# A nanobody against an actinomycete prolyl isomerase, substitution by substitution

The target is a peptidyl-prolyl cis-trans isomerase from Actinomycetes, and the binder is a nanobody. Residues are numbered sequentially along each chain as shown.

Target sequence: MSRRTASRALIAVALSVSLAACGSDDGADSPDSSPSAAATEVTTDLSEKPEVPASDDPAPDELVIDDVVVGDGAEAVTGSTADVKYVGAFYESGEEFDSSWSGGADETIPVPLGAGRVIPGFEQGIEGMKVGGRRMITIPSDLGYGPEGSPPVIPGDATLVFVMDLVEVTP

Starting nanobody: QVQLVETGGGLVQPGGSLRLSCTASGFNFNVLKMTWYRQAPGKQRELVAVINYNGDTINYTDSVRGRFTISRDNTKNMVYLQMNSLKPEDTAVYYCNVLLLGSWGQGTQVTVSS

The predicted pose of the binder on its target:
């Protein structure tokens, strides 16, 4: 039976809770579904060829998908063929390196999803789109052309941006 | 399915000529730029020639300008590379491609040797 008189401890005045009382912590759960600032600069007029904005932000290391227009039609899924229009550009500069729009506003390319015919980030970015949609897809180099690139057009370690319109899905 | 198949390579003497063909299927190539590349042993793949969708814009790398001619026949989904005045430094495997494709074909070997 040990009797020890509790020594009085000075309670440290930790009133600096007001310093951590950032009143902005209430409702700090922000949704991840907000489009990027760059995606809001892309035209929602599907009759216009989109332009990719330049970005000073650090390039992402994972695939980023931003819906510019959410379509109402059939969904693009693995095993289907997606007819798309696209513009491909470099992330930092926004400079176009390729486009389906060269043949006119109505020209599309068929992309068989899951077939591995195009760079992986392009296929992955189409998955889940609905016909009538426009999507901005930022592709890190490991889902694009990797450290080797496709010189001389695509340098190694390039982060790419595609703006894609889904025109039709064929199961 | 998408396929790009290169043919027409071979062994030729310096100063000779070859015509390469690229047969494309499973794609509407009429809306796309088509490109010839080459890769010499121990070198990186390099651009040789580019032709836009309708054939009215054509670019060549400097080392082949005036000797090589790229052309296309959209009714047959074919792209060609006419190579004249061939030099030993033109020895390479030649590929056609569309930039969006994530893989390369087998290519066709061109060897310029006396």
């Amino acid at each position: 039976m040990s009797r020890r008189t509790a020594s009085r401890a000075l309670i440290a005045v930790a009133l600096s809770v007001s310093l951590a009382a950032c009143g902005s912590d209430d409702g700090a759960d922000s949704p991840d579904s907000s489009p990027s600032a760059a995606a809001t600069e892309v035209t929602t007029d599907l009759s216009e060829k989109p332009e990719v904005p330049a970005s000073d932000d650090p390039a992402p290391d994972e695939l980023v998908i931003d819906d510019v227009v959410v379509g109402d039609g059939a969904e693009a899924v693995t095993g289907s063929t997606a007819d798309v229009k696209y513009v491909g550009a470099f992330y930092e500069s926004g400079e176009e390196f390729d486009s389906s729009w060269s043949g006119g506003a109505d020209e599309t390319i068929p992309v068989p999803l899951g077939a591995g015919r195009v760079i992986p980030g392009f296929e992955q970015g189409i998955e889940g789109m609905k016909v009538g949609g426009r999507r901005m897809i930022t592709i890190p180099s490991d889902l694009g052309y990797g450290p080797e690139g496709s010189p001389p057009v695509i340098p190694g370690d390039a982060t790419l941006v595609f703006v894609m319109d889904l025109v039709e899905v064929t199961p | 399915q998408v396929q790009l198949v290169e043919t027409g390579g071979g062994l030729v003497q310096p100063g000779g000529s070859l015509r390469l063909s690229c047969t494309a299927s499973g794609f509407n190539f009429n809306v796309l730029k088509m490109t010839w590349y080459r890769q010499a042993p121990g070198k990186q793949r390099e651009l040789v020639a580019v032709i836009n969708y309708n054939g009215d814009t054509i670019n060549y790398t400097d080392s082949v300008r005036g000797r090589f001619t790229i052309s296309r026949d959209n009714t047959k989904n074919m792209v060609y590379l006419q190579m004249n005045s061939l030099k030993p430094e033109d020895t390479a495997v030649y590929y056609c491609n569309v930039l969006l494709l994530g893989s390369w074909g087998q290519g066709t070997q061109v060897t310029v040797s006396s």

Every structure here, and every verdict on binding, comes from computed models of the complex; nothing has been measured.

## CDR1, CDR2 and the leucines of CDR3

Our first mutant is Val31Gln + Leu100Val. In the starting design, Val31 in CDR1 rests against the target's Glu107 and Ile109. Leu100 in CDR3 sits among the target's Tyr86, Val118, Phe122 and Phe162, and its backbone hydrogen-bonds with the backbone of target Ile119. With both substitutions, predicted affinity decreases, so the starting design remains the best design so far. The model no longer places the binder reliably, which leaves no new contacts to read. One plausible reason is that valine, shorter than leucine, fills the space among those target side chains less well.

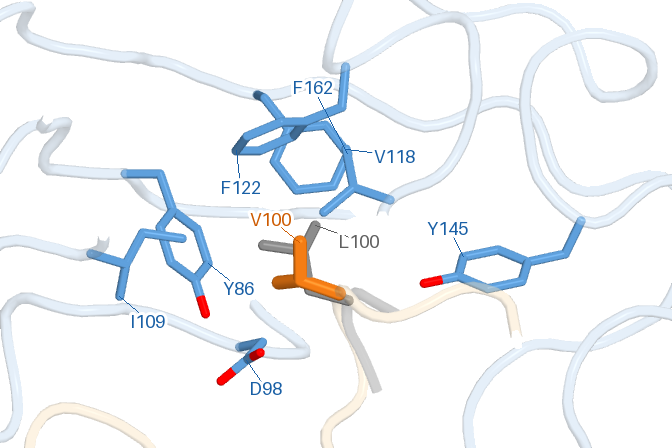
Close-up of Leu100Val, with the old side chain in gray, the new one in orange and target residues including Tyr86, Val118, Phe122 and Phe162 in blue. Only one of the repeated predictions is pictured each time, with dashes for its possible hydrogen bonds; a bond that most other predictions lack is treated as absent in the text.

Next comes Gly26Arg + Tyr53Trp. Gly26, in CDR1, has no steady contact with the target. Tyr53, in CDR2, lies against the target's Ser102 and Gly103, and its side chain hydrogen-bonds to the backbone of Ser102. This time predicted affinity is essentially unchanged, and the mutant is not carried forward. Arg26 only grazes the target's Arg117, and Trp53 finds no lasting partner. Two positive charges are unlikely to attract each other, so little gain is expected from Arg26. The loss of the Tyr53 contacts seems to cost little here, though the pair was only tried together.

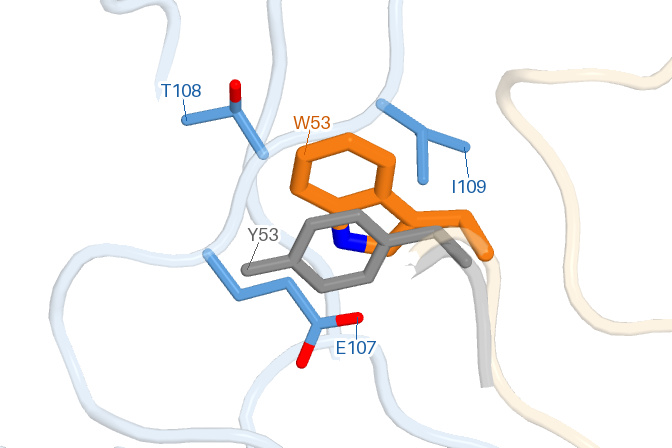
Close-up of Tyr53Trp, with the old binder laid onto the new pose and the target's Glu107, Thr108 and Ile109 drawn.

Now take Thr57Val + Leu99Pro + Gly102Asn. Thr57 in CDR2 has no steady target contact. Leu99 in CDR3 packs against the target's Phe97 and Val153, while its backbone hydrogen-bonds to target Tyr145. Gly102 pairs backbone to backbone with target Arg117. For this mutant, predicted affinity decreases, and the starting design stays in place. No dependable interface emerges from the model. Proline is smaller than leucine, so it may cover Phe97 and Val153 less fully, but three substitutions at once leave the blame shared.

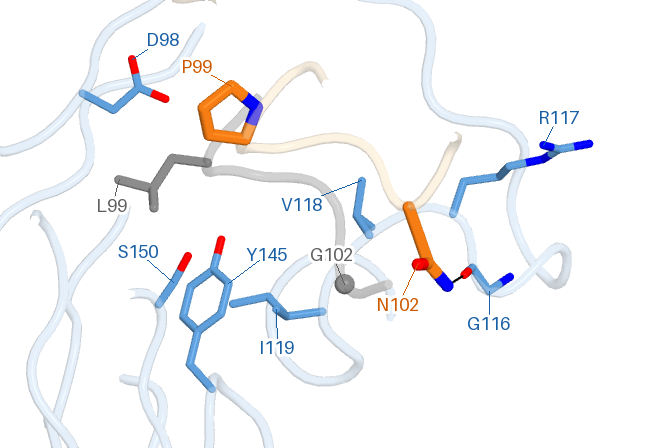
Close-up of Leu99Pro and Gly102Asn, with target residues including Asp98, Arg117, Ile119 and Tyr145 drawn.

The following mutant combines Gly26Arg + Leu99Tyr + Leu100Phe. It revisits the two CDR3 leucines, whose contacts we have just met, and this time replaces both with larger aromatic residues. What happens? Predicted affinity decreases again, and the best design so far does not change. The binding pose is too uncertain to describe. Gly26Arg was also present in the mutant that came out level, so the leucine changes are the likelier problem. Perhaps two rings are simply too bulky for the space that two leucines occupy.

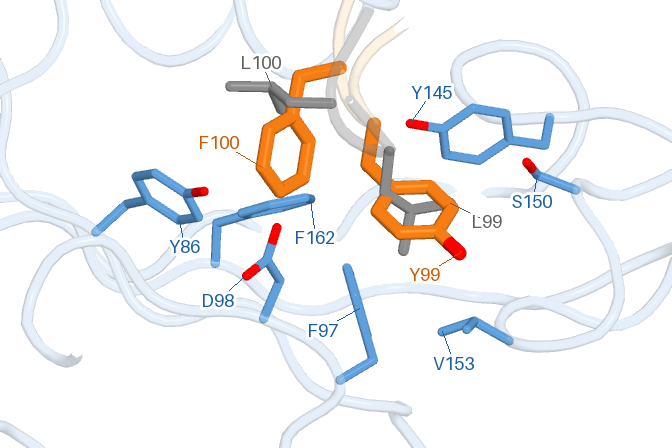
Close-up of Leu100Phe and Leu99Tyr, with target residues including Tyr86, Phe97, Val153 and Phe162 drawn.

## CDR1 and the far end of CDR3

Here the mutant is Val31Ala + Leu101Tyr + Gly102Ile. Val31 still touches the target's Glu107 and Ile109. Leu101 merely brushes the target's Arg117, Val118 and Tyr145, and Gly102 contributes its backbone pairing with Arg117. Predicted affinity increases strongly, and this becomes the best design so far.

Tyr101 now packs on the target's Ile109, Arg117 and Val118, and its side chain hydrogen-bonds to the backbone of Pro110. Ile102 keeps the backbone pairing and adds contact with target Val118 and Ile119. Ala31 retains only Glu107. Nearby, Leu32 gains Ser100, Leu47 gains Val153 and Leu100 gains Ile109, while the backbone bonds of Leu99 to Tyr145 and of Leu100 with Ile119 disappear. The probable gain is extra nonpolar surface at 101 and 102, plus a polar group on Tyr101, but no mutant separates the three substitutions.

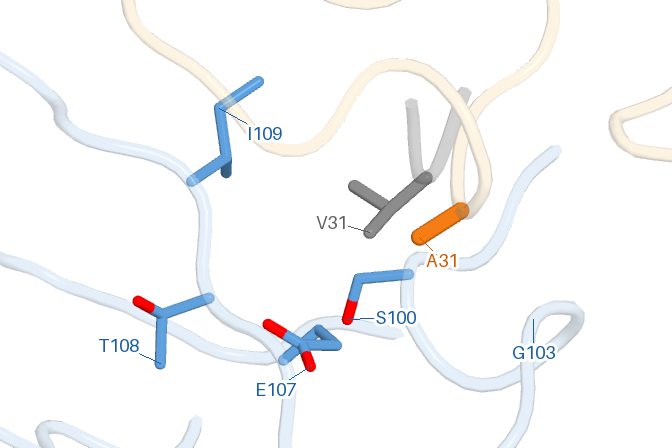
Close-up of Val31Ala, with the target's Ser100, Gly103, Glu107, Thr108 and Ile109 drawn.

On that new background we try Asn28His + Leu99Arg + Ile102Gln. Asn28 in CDR1 packs against the target's Glu107 and hydrogen-bonds to it. Leu99 now lies against the target's Asp98 and Val153, and Ile102 covers Val118 and Ile119. Predicted affinity decreases sharply, so the substitutions are dropped. The model offers no trustworthy arrangement to inspect. Polar glutamine is probably a poor replacement for isoleucine beside Val118 and Ile119, although the other two changes may contribute.

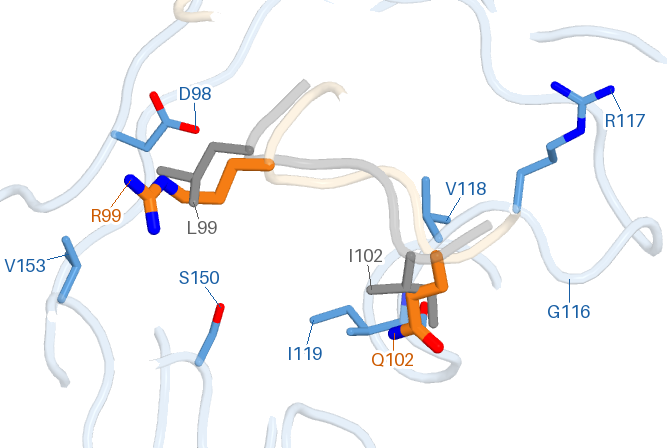
Close-up of Ile102Gln and Leu99Arg, with target residues including Asp98, Val118, Ile119 and Val153 drawn.

Consider Phe27Gly + Asn30His + Ser103Ala. Phe27 in CDR1 packs on the target's Pro110, Asn30 has no steady contact, and Ser103 in CDR3 both packs on target Arg117 and hydrogen-bonds to it. Predicted affinity decreases, and the previous design is kept.

This interface can be read. Gly27 hardly reaches Pro110, His30 gains a hydrogen bond to the target's Glu107, and Ala103 still packs on Arg117 but without the hydrogen bond. Asn28 loses its bond to Glu107, Tyr37 loses one to Ser150, and Leu47 leaves Val153. Leu99 gains Phe97, Ile154 and a backbone bond to Tyr145. The lost polar contacts and the missing Phe27 ring plausibly outweigh those gains.

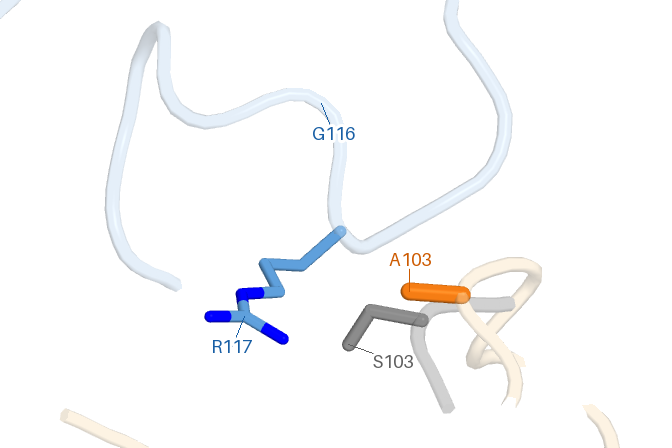
Close-up of Ser103Ala, with the target's Gly116 and Arg117 drawn.

## The centre of CDR3

The next mutant is Tyr53Trp + Leu99Asn + Leu100His. Tyr53 touches the target's Ser102 and Gly103, and Leu99 touches Asp98 and Val153. Leu100 is the most buried in target contacts, meeting Tyr86, Ile109, Val118, Phe122 and Phe162. Predicted affinity decreases sharply, and nothing is carried forward. The modelled placement is not reliable enough to give new contacts. The likely trouble is polarity: asparagine and histidine replace two nonpolar leucines in largely nonpolar surroundings. Tyr53Trp appeared earlier in a mutant that held level, but on a different background.

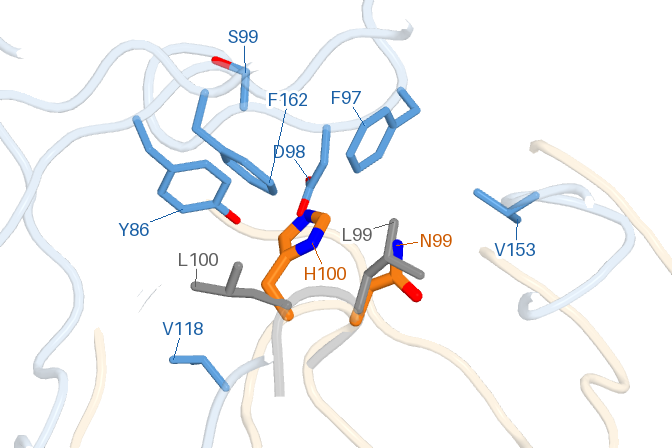
Close-up of Leu100His and Leu99Asn, with the variant laid onto the earlier design's pose and target residues including Tyr86, Asp98, Val118 and Val153 drawn.

What if both neighbours in the middle of the loop change, as in Leu100Ala + Tyr101Leu? Leu100 has the broad set of contacts just described. Tyr101 packs on the target's Ile109, Arg117 and Val118 and hydrogen-bonds through its side chain to the backbone of Pro110. The answer is a sharp decrease in predicted affinity, and the best design so far stands. Again, the model gives no firm pose. Alanine is much smaller than leucine, and leucine has no polar group to replace tyrosine's hydrogen bond; either loss could matter.

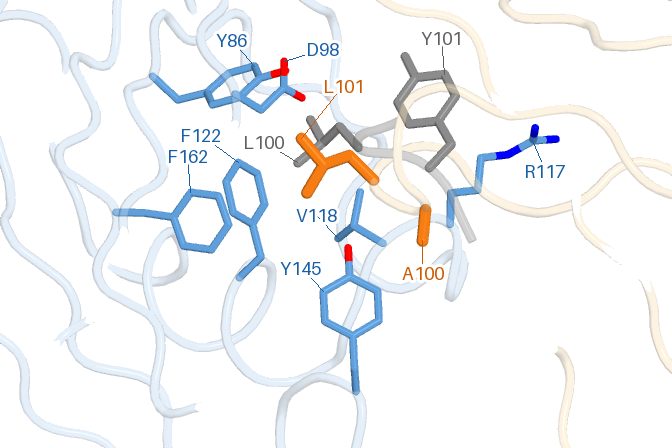
Close-up of Tyr101Leu and Leu100Ala, with target residues including Tyr86, Arg117, Val118 and Phe122 drawn.

Leu99Ile + Tyr101Asn is a gentler swap at 99 and a more drastic one at 101. Leu99 begins against the target's Asp98 and Val153; Tyr101 has the contacts just given. Predicted affinity decreases sharply here too, and the mutant is set aside.

Its interface is informative, however. Ile99 keeps Val153, loses Asp98 and gains a backbone hydrogen bond to the target's Tyr145. Asn101 scarcely meets Arg117, with the Ile109, Val118 and Pro110 contacts gone. Ile102 gains Arg117, while Leu47 loses Val153 and Leu100 loses Ile109. Asparagine lacks tyrosine's large aromatic surface, which probably explains much of the damage, though Ile99 is not cleared.

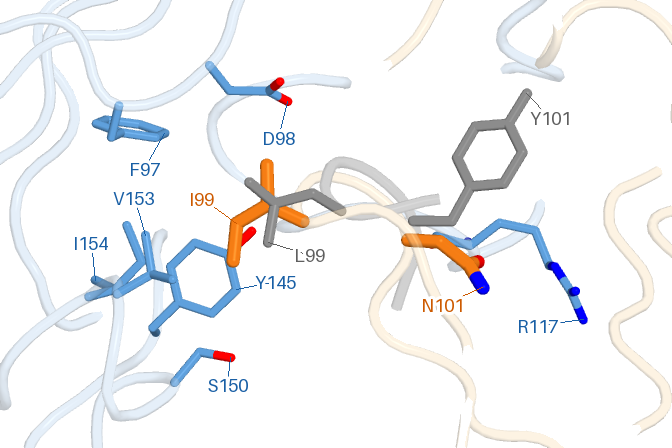
Close-up of Leu99Ile and Tyr101Asn, with target residues including Asp98, Arg117, Tyr145 and Val153 drawn.

## CDR1 together with CDR3

We move to Lys33Pro + Tyr101Leu + Ile102Asn. Lys33 in CDR1 reaches the target with its side chain, hydrogen-bonding to the backbone of Phe97. Tyr101 and Ile102 supply the packing around the target's Ile109, Val118 and Ile119. Predicted affinity decreases sharply, and the design beneath it is retained. No interpretable interface results. Proline has no charged, polar side chain with which to replace the lysine contact, so that loss is one reasonable suspect among three.

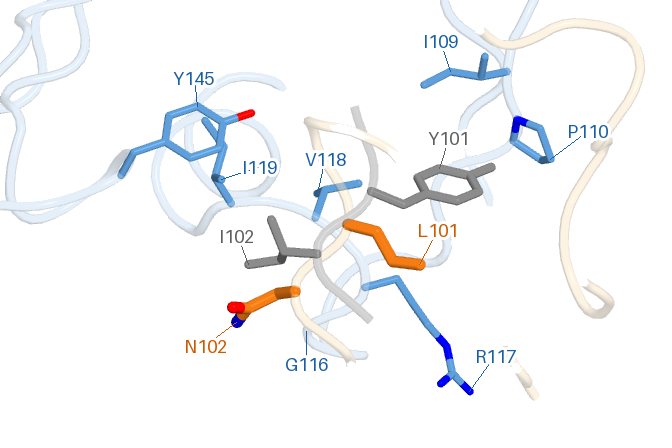
Close-up of Ile102Asn and Tyr101Leu, with target residues including Ile109, Pro110, Val118 and Ile119 drawn.

Asn28Ser + Leu100Asp pairs a modest change with a severe one. Asn28 packs on and hydrogen-bonds to the target's Glu107; Leu100 faces Tyr86, Ile109, Val118, Phe122 and Phe162. The result is another sharp decrease in predicted affinity, and neither substitution is kept. The binder's position cannot be read with confidence. A negative charge at 100 is expected to sit badly among so many nonpolar and aromatic side chains, while the part played by Ser28 remains open.

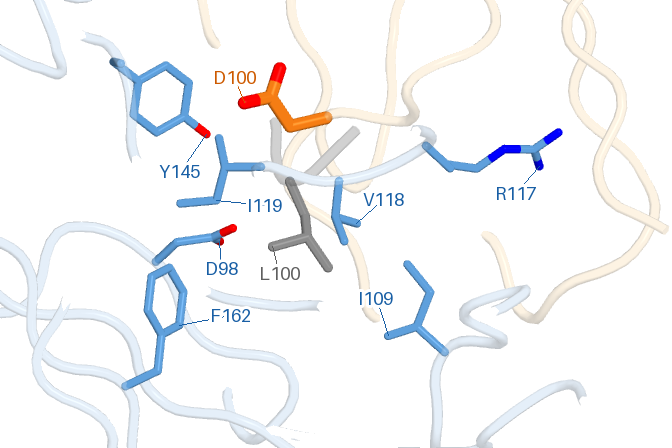
Close-up of Leu100Asp, with the variant laid onto the earlier design's pose and target residues including Ile109, Val118, Tyr145 and Phe162 drawn.

Then there is Leu100Phe + Tyr101Ile + Ile102Lys, which rewrites three consecutive CDR3 residues. Together they hold the contacts with the target's Tyr86, Ile109, Val118, Ile119 and Phe122, along with the Pro110 hydrogen bond and the backbone pairing with Arg117. Predicted affinity decreases sharply, and the best design so far is unaltered. The model leaves the new contacts unresolved. Lys102 puts a positive charge near the target's own positive Arg117, a likely source of repulsion, but the other two changes are confounded with it.

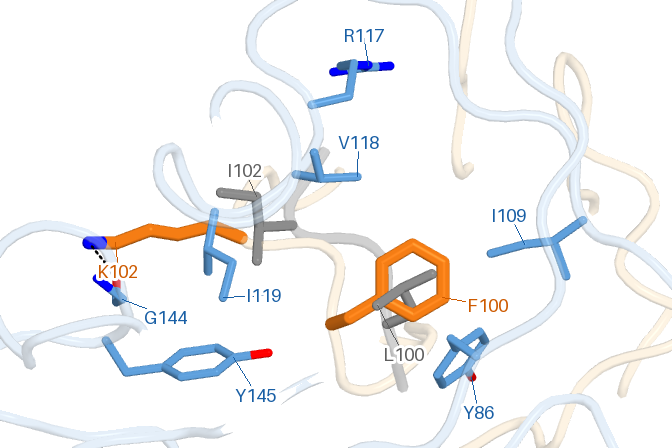
Close-up of Leu100Phe and Ile102Lys, with target residues including Tyr86, Ile109, Arg117 and Val118 drawn.

## Where CDR1 meets CDR2

Leu32Phe + Tyr53His takes us away from CDR3. Leu32 in CDR1 packs on the target's Tyr86, Ser100 and Ile109, and Tyr53 in CDR2 touches Ser102 and Gly103. Predicted affinity increases strongly, and this mutant becomes the best design so far.

Phe32 keeps all three of leucine's contacts and adds the target's Thr108. His53 keeps Ser102 but gives up Gly103, and Leu100 loses Ile109 and Phe162. A larger, aromatic side chain at 32 probably covers more of the target. Still, the two substitutions arrive together, and the contacts alone don't account for so large a gain.

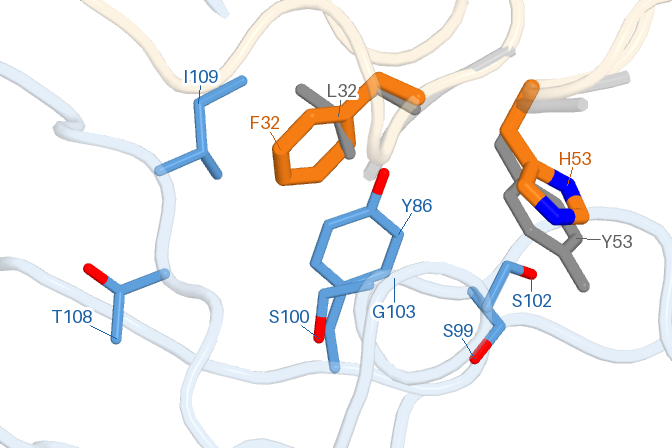
Close-up of Leu32Phe and Tyr53His, with target residues including Tyr86, Ser100, Ser102 and Thr108 drawn.

## CDR3 on the new background

With Phe32 and His53 in place, we test Leu99Pro + Tyr101Asp. Leu99 lies against the target's Asp98 and Val153. Tyr101 packs on Ile109 and Val118, its side chain still bonded to the backbone of Pro110. Predicted affinity decreases sharply, so both original residues stay. The model finds no convincing placement. Aspartate swaps a large aromatic surface for a small charged group, probably a poor match for Ile109 and Val118, and Pro99 may add to the harm.

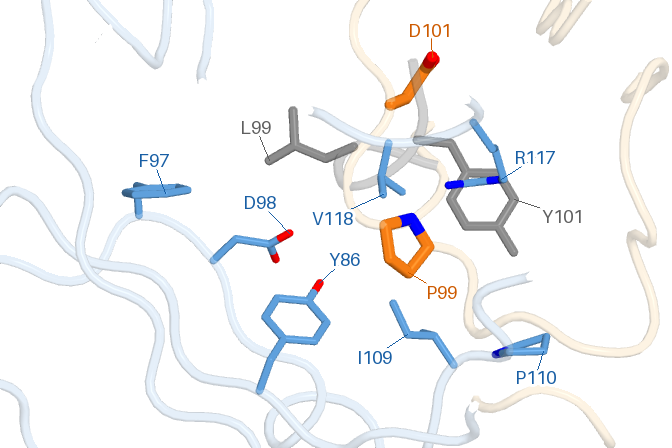
Close-up of Leu99Pro and Tyr101Asp, with target residues including Asp98, Ile109, Pro110 and Val118 drawn.

Asn28Thr + Tyr101Arg + Ile102Pro comes next. Asn28 holds the target's Glu107, Tyr101 has the role just described, and Ile102 packs on Val118, Ile119 and now Tyr145 while pairing its backbone with Arg117. Once more predicted affinity decreases sharply, and the mutant is discarded. Its contacts are too uncertain to list. A positive charge at 101 probably suits the nonpolar Ile109 and Val118 poorly, and with Arg117 close by it has little to attract it.

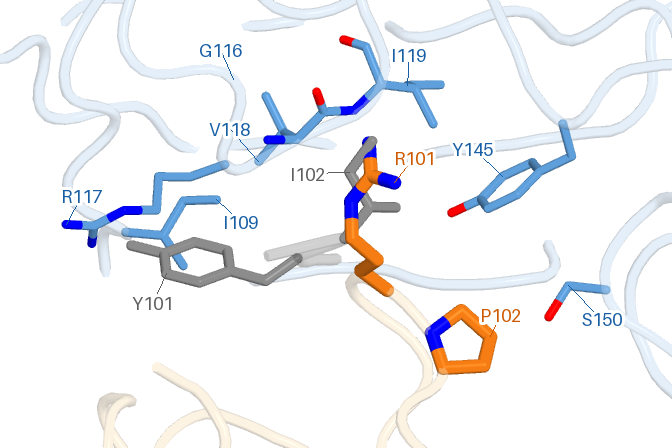
Close-up of Tyr101Arg and Ile102Pro, with target residues including Ile109, Arg117, Val118 and Tyr145 drawn.

In His53Arg + Leu99Tyr + Leu100Ala, His53 starts against the target's Ser102, Leu99 against Asp98 and Val153, and Leu100 against Tyr86, Val118 and Phe122. Predicted affinity decreases sharply, and the best design so far holds. We get no reliable view of the altered interface. Alanine at 100 likely leaves part of the leucine's space unfilled; what Arg53 and Tyr99 add to the loss cannot be told apart.

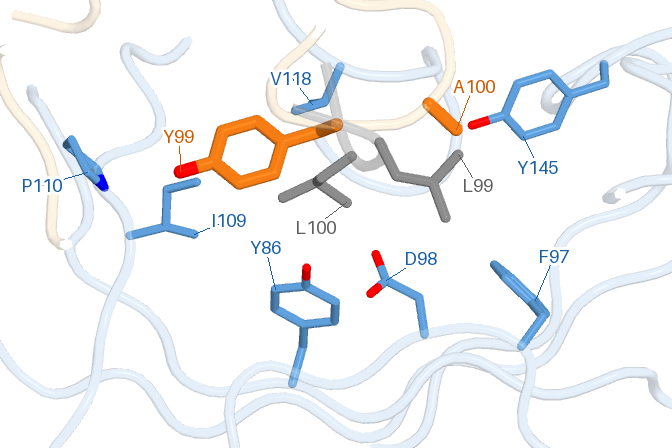
Close-up of Leu100Ala and Leu99Tyr, with the variant laid onto the earlier design's pose and target residues including Tyr86, Asp98, Val118 and Tyr145 drawn.

Finally, Ala31Gln + Phe32Ile + Tyr101Arg. Ala31 packs on the target's Glu107, Phe32 on Tyr86, Ser100, Thr108 and Ile109, and Tyr101 on Ile109 and Val118, with its bond to the Pro110 backbone. Predicted affinity decreases sharply, and none of the three is adopted. The pose is again unreliable. Two aromatic rings vanish at once, which is a plausible reason for the loss, with Gln31 as a further unknown.

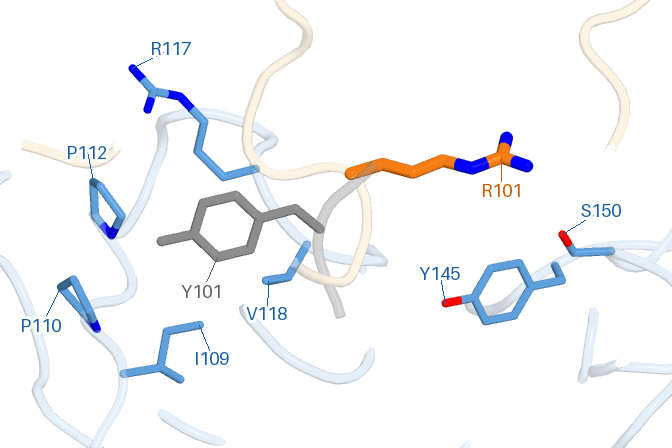
Close-up of Tyr101Arg, with the variant laid onto the earlier design's pose and target residues including Ile109, Pro110, Arg117 and Val118 drawn.

## The overall best design

The overall best is the Leu32Phe + Tyr53His mutant, which also carries Val31Ala, Leu101Tyr and Gly102Ile. Its predicted affinity is much higher than that of the starting design.

Final nanobody: QVQLVETGGGLVQPGGSLRLSCTASGFNFNAFKMTWYRQAPGKQRELVAVINHNGDTINYTDSVRGRFTISRDNTKNMVYLQMNSLKPEDTAVYYCNVLLYISWGQGTQVTVSS

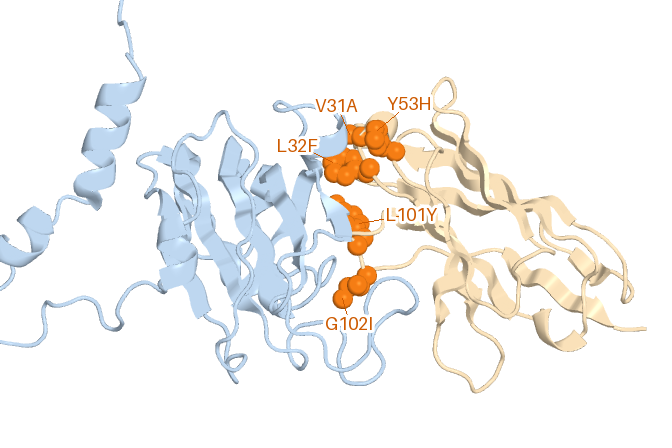
The whole final complex, with the target in pale blue, the binder in pale orange and the side chains that differ from the start shown as orange spheres.

## What this target wants from a binder

The predictions favor a mostly nonpolar CDR3 centred on binder residues 99 to 102. Leucine is the best choice tried at 99 and 100: smaller, larger, polar and charged replacements all accompany losses, though always alongside other changes. At 101 they favor tyrosine, which combines aromatic surface with a hydrogen bond to the target's Pro110 backbone. At 102 they favor isoleucine, against target Val118 and Ile119; polar residues, lysine and proline there all belong to losing mutants.

In CDR1, they favor an aromatic phenylalanine at 32 and a small alanine at 31, with Asn28 and Lys33 kept for their hydrogen bonds to the target. Position 53 in CDR2 looks more forgiving, since tryptophan once came out level, and histidine's own share in the final gain is unknown. Above all, the predictions advise against placing charge or extra polarity where CDR3 meets the target's nonpolar surface, and against trimming the side chains that fill it.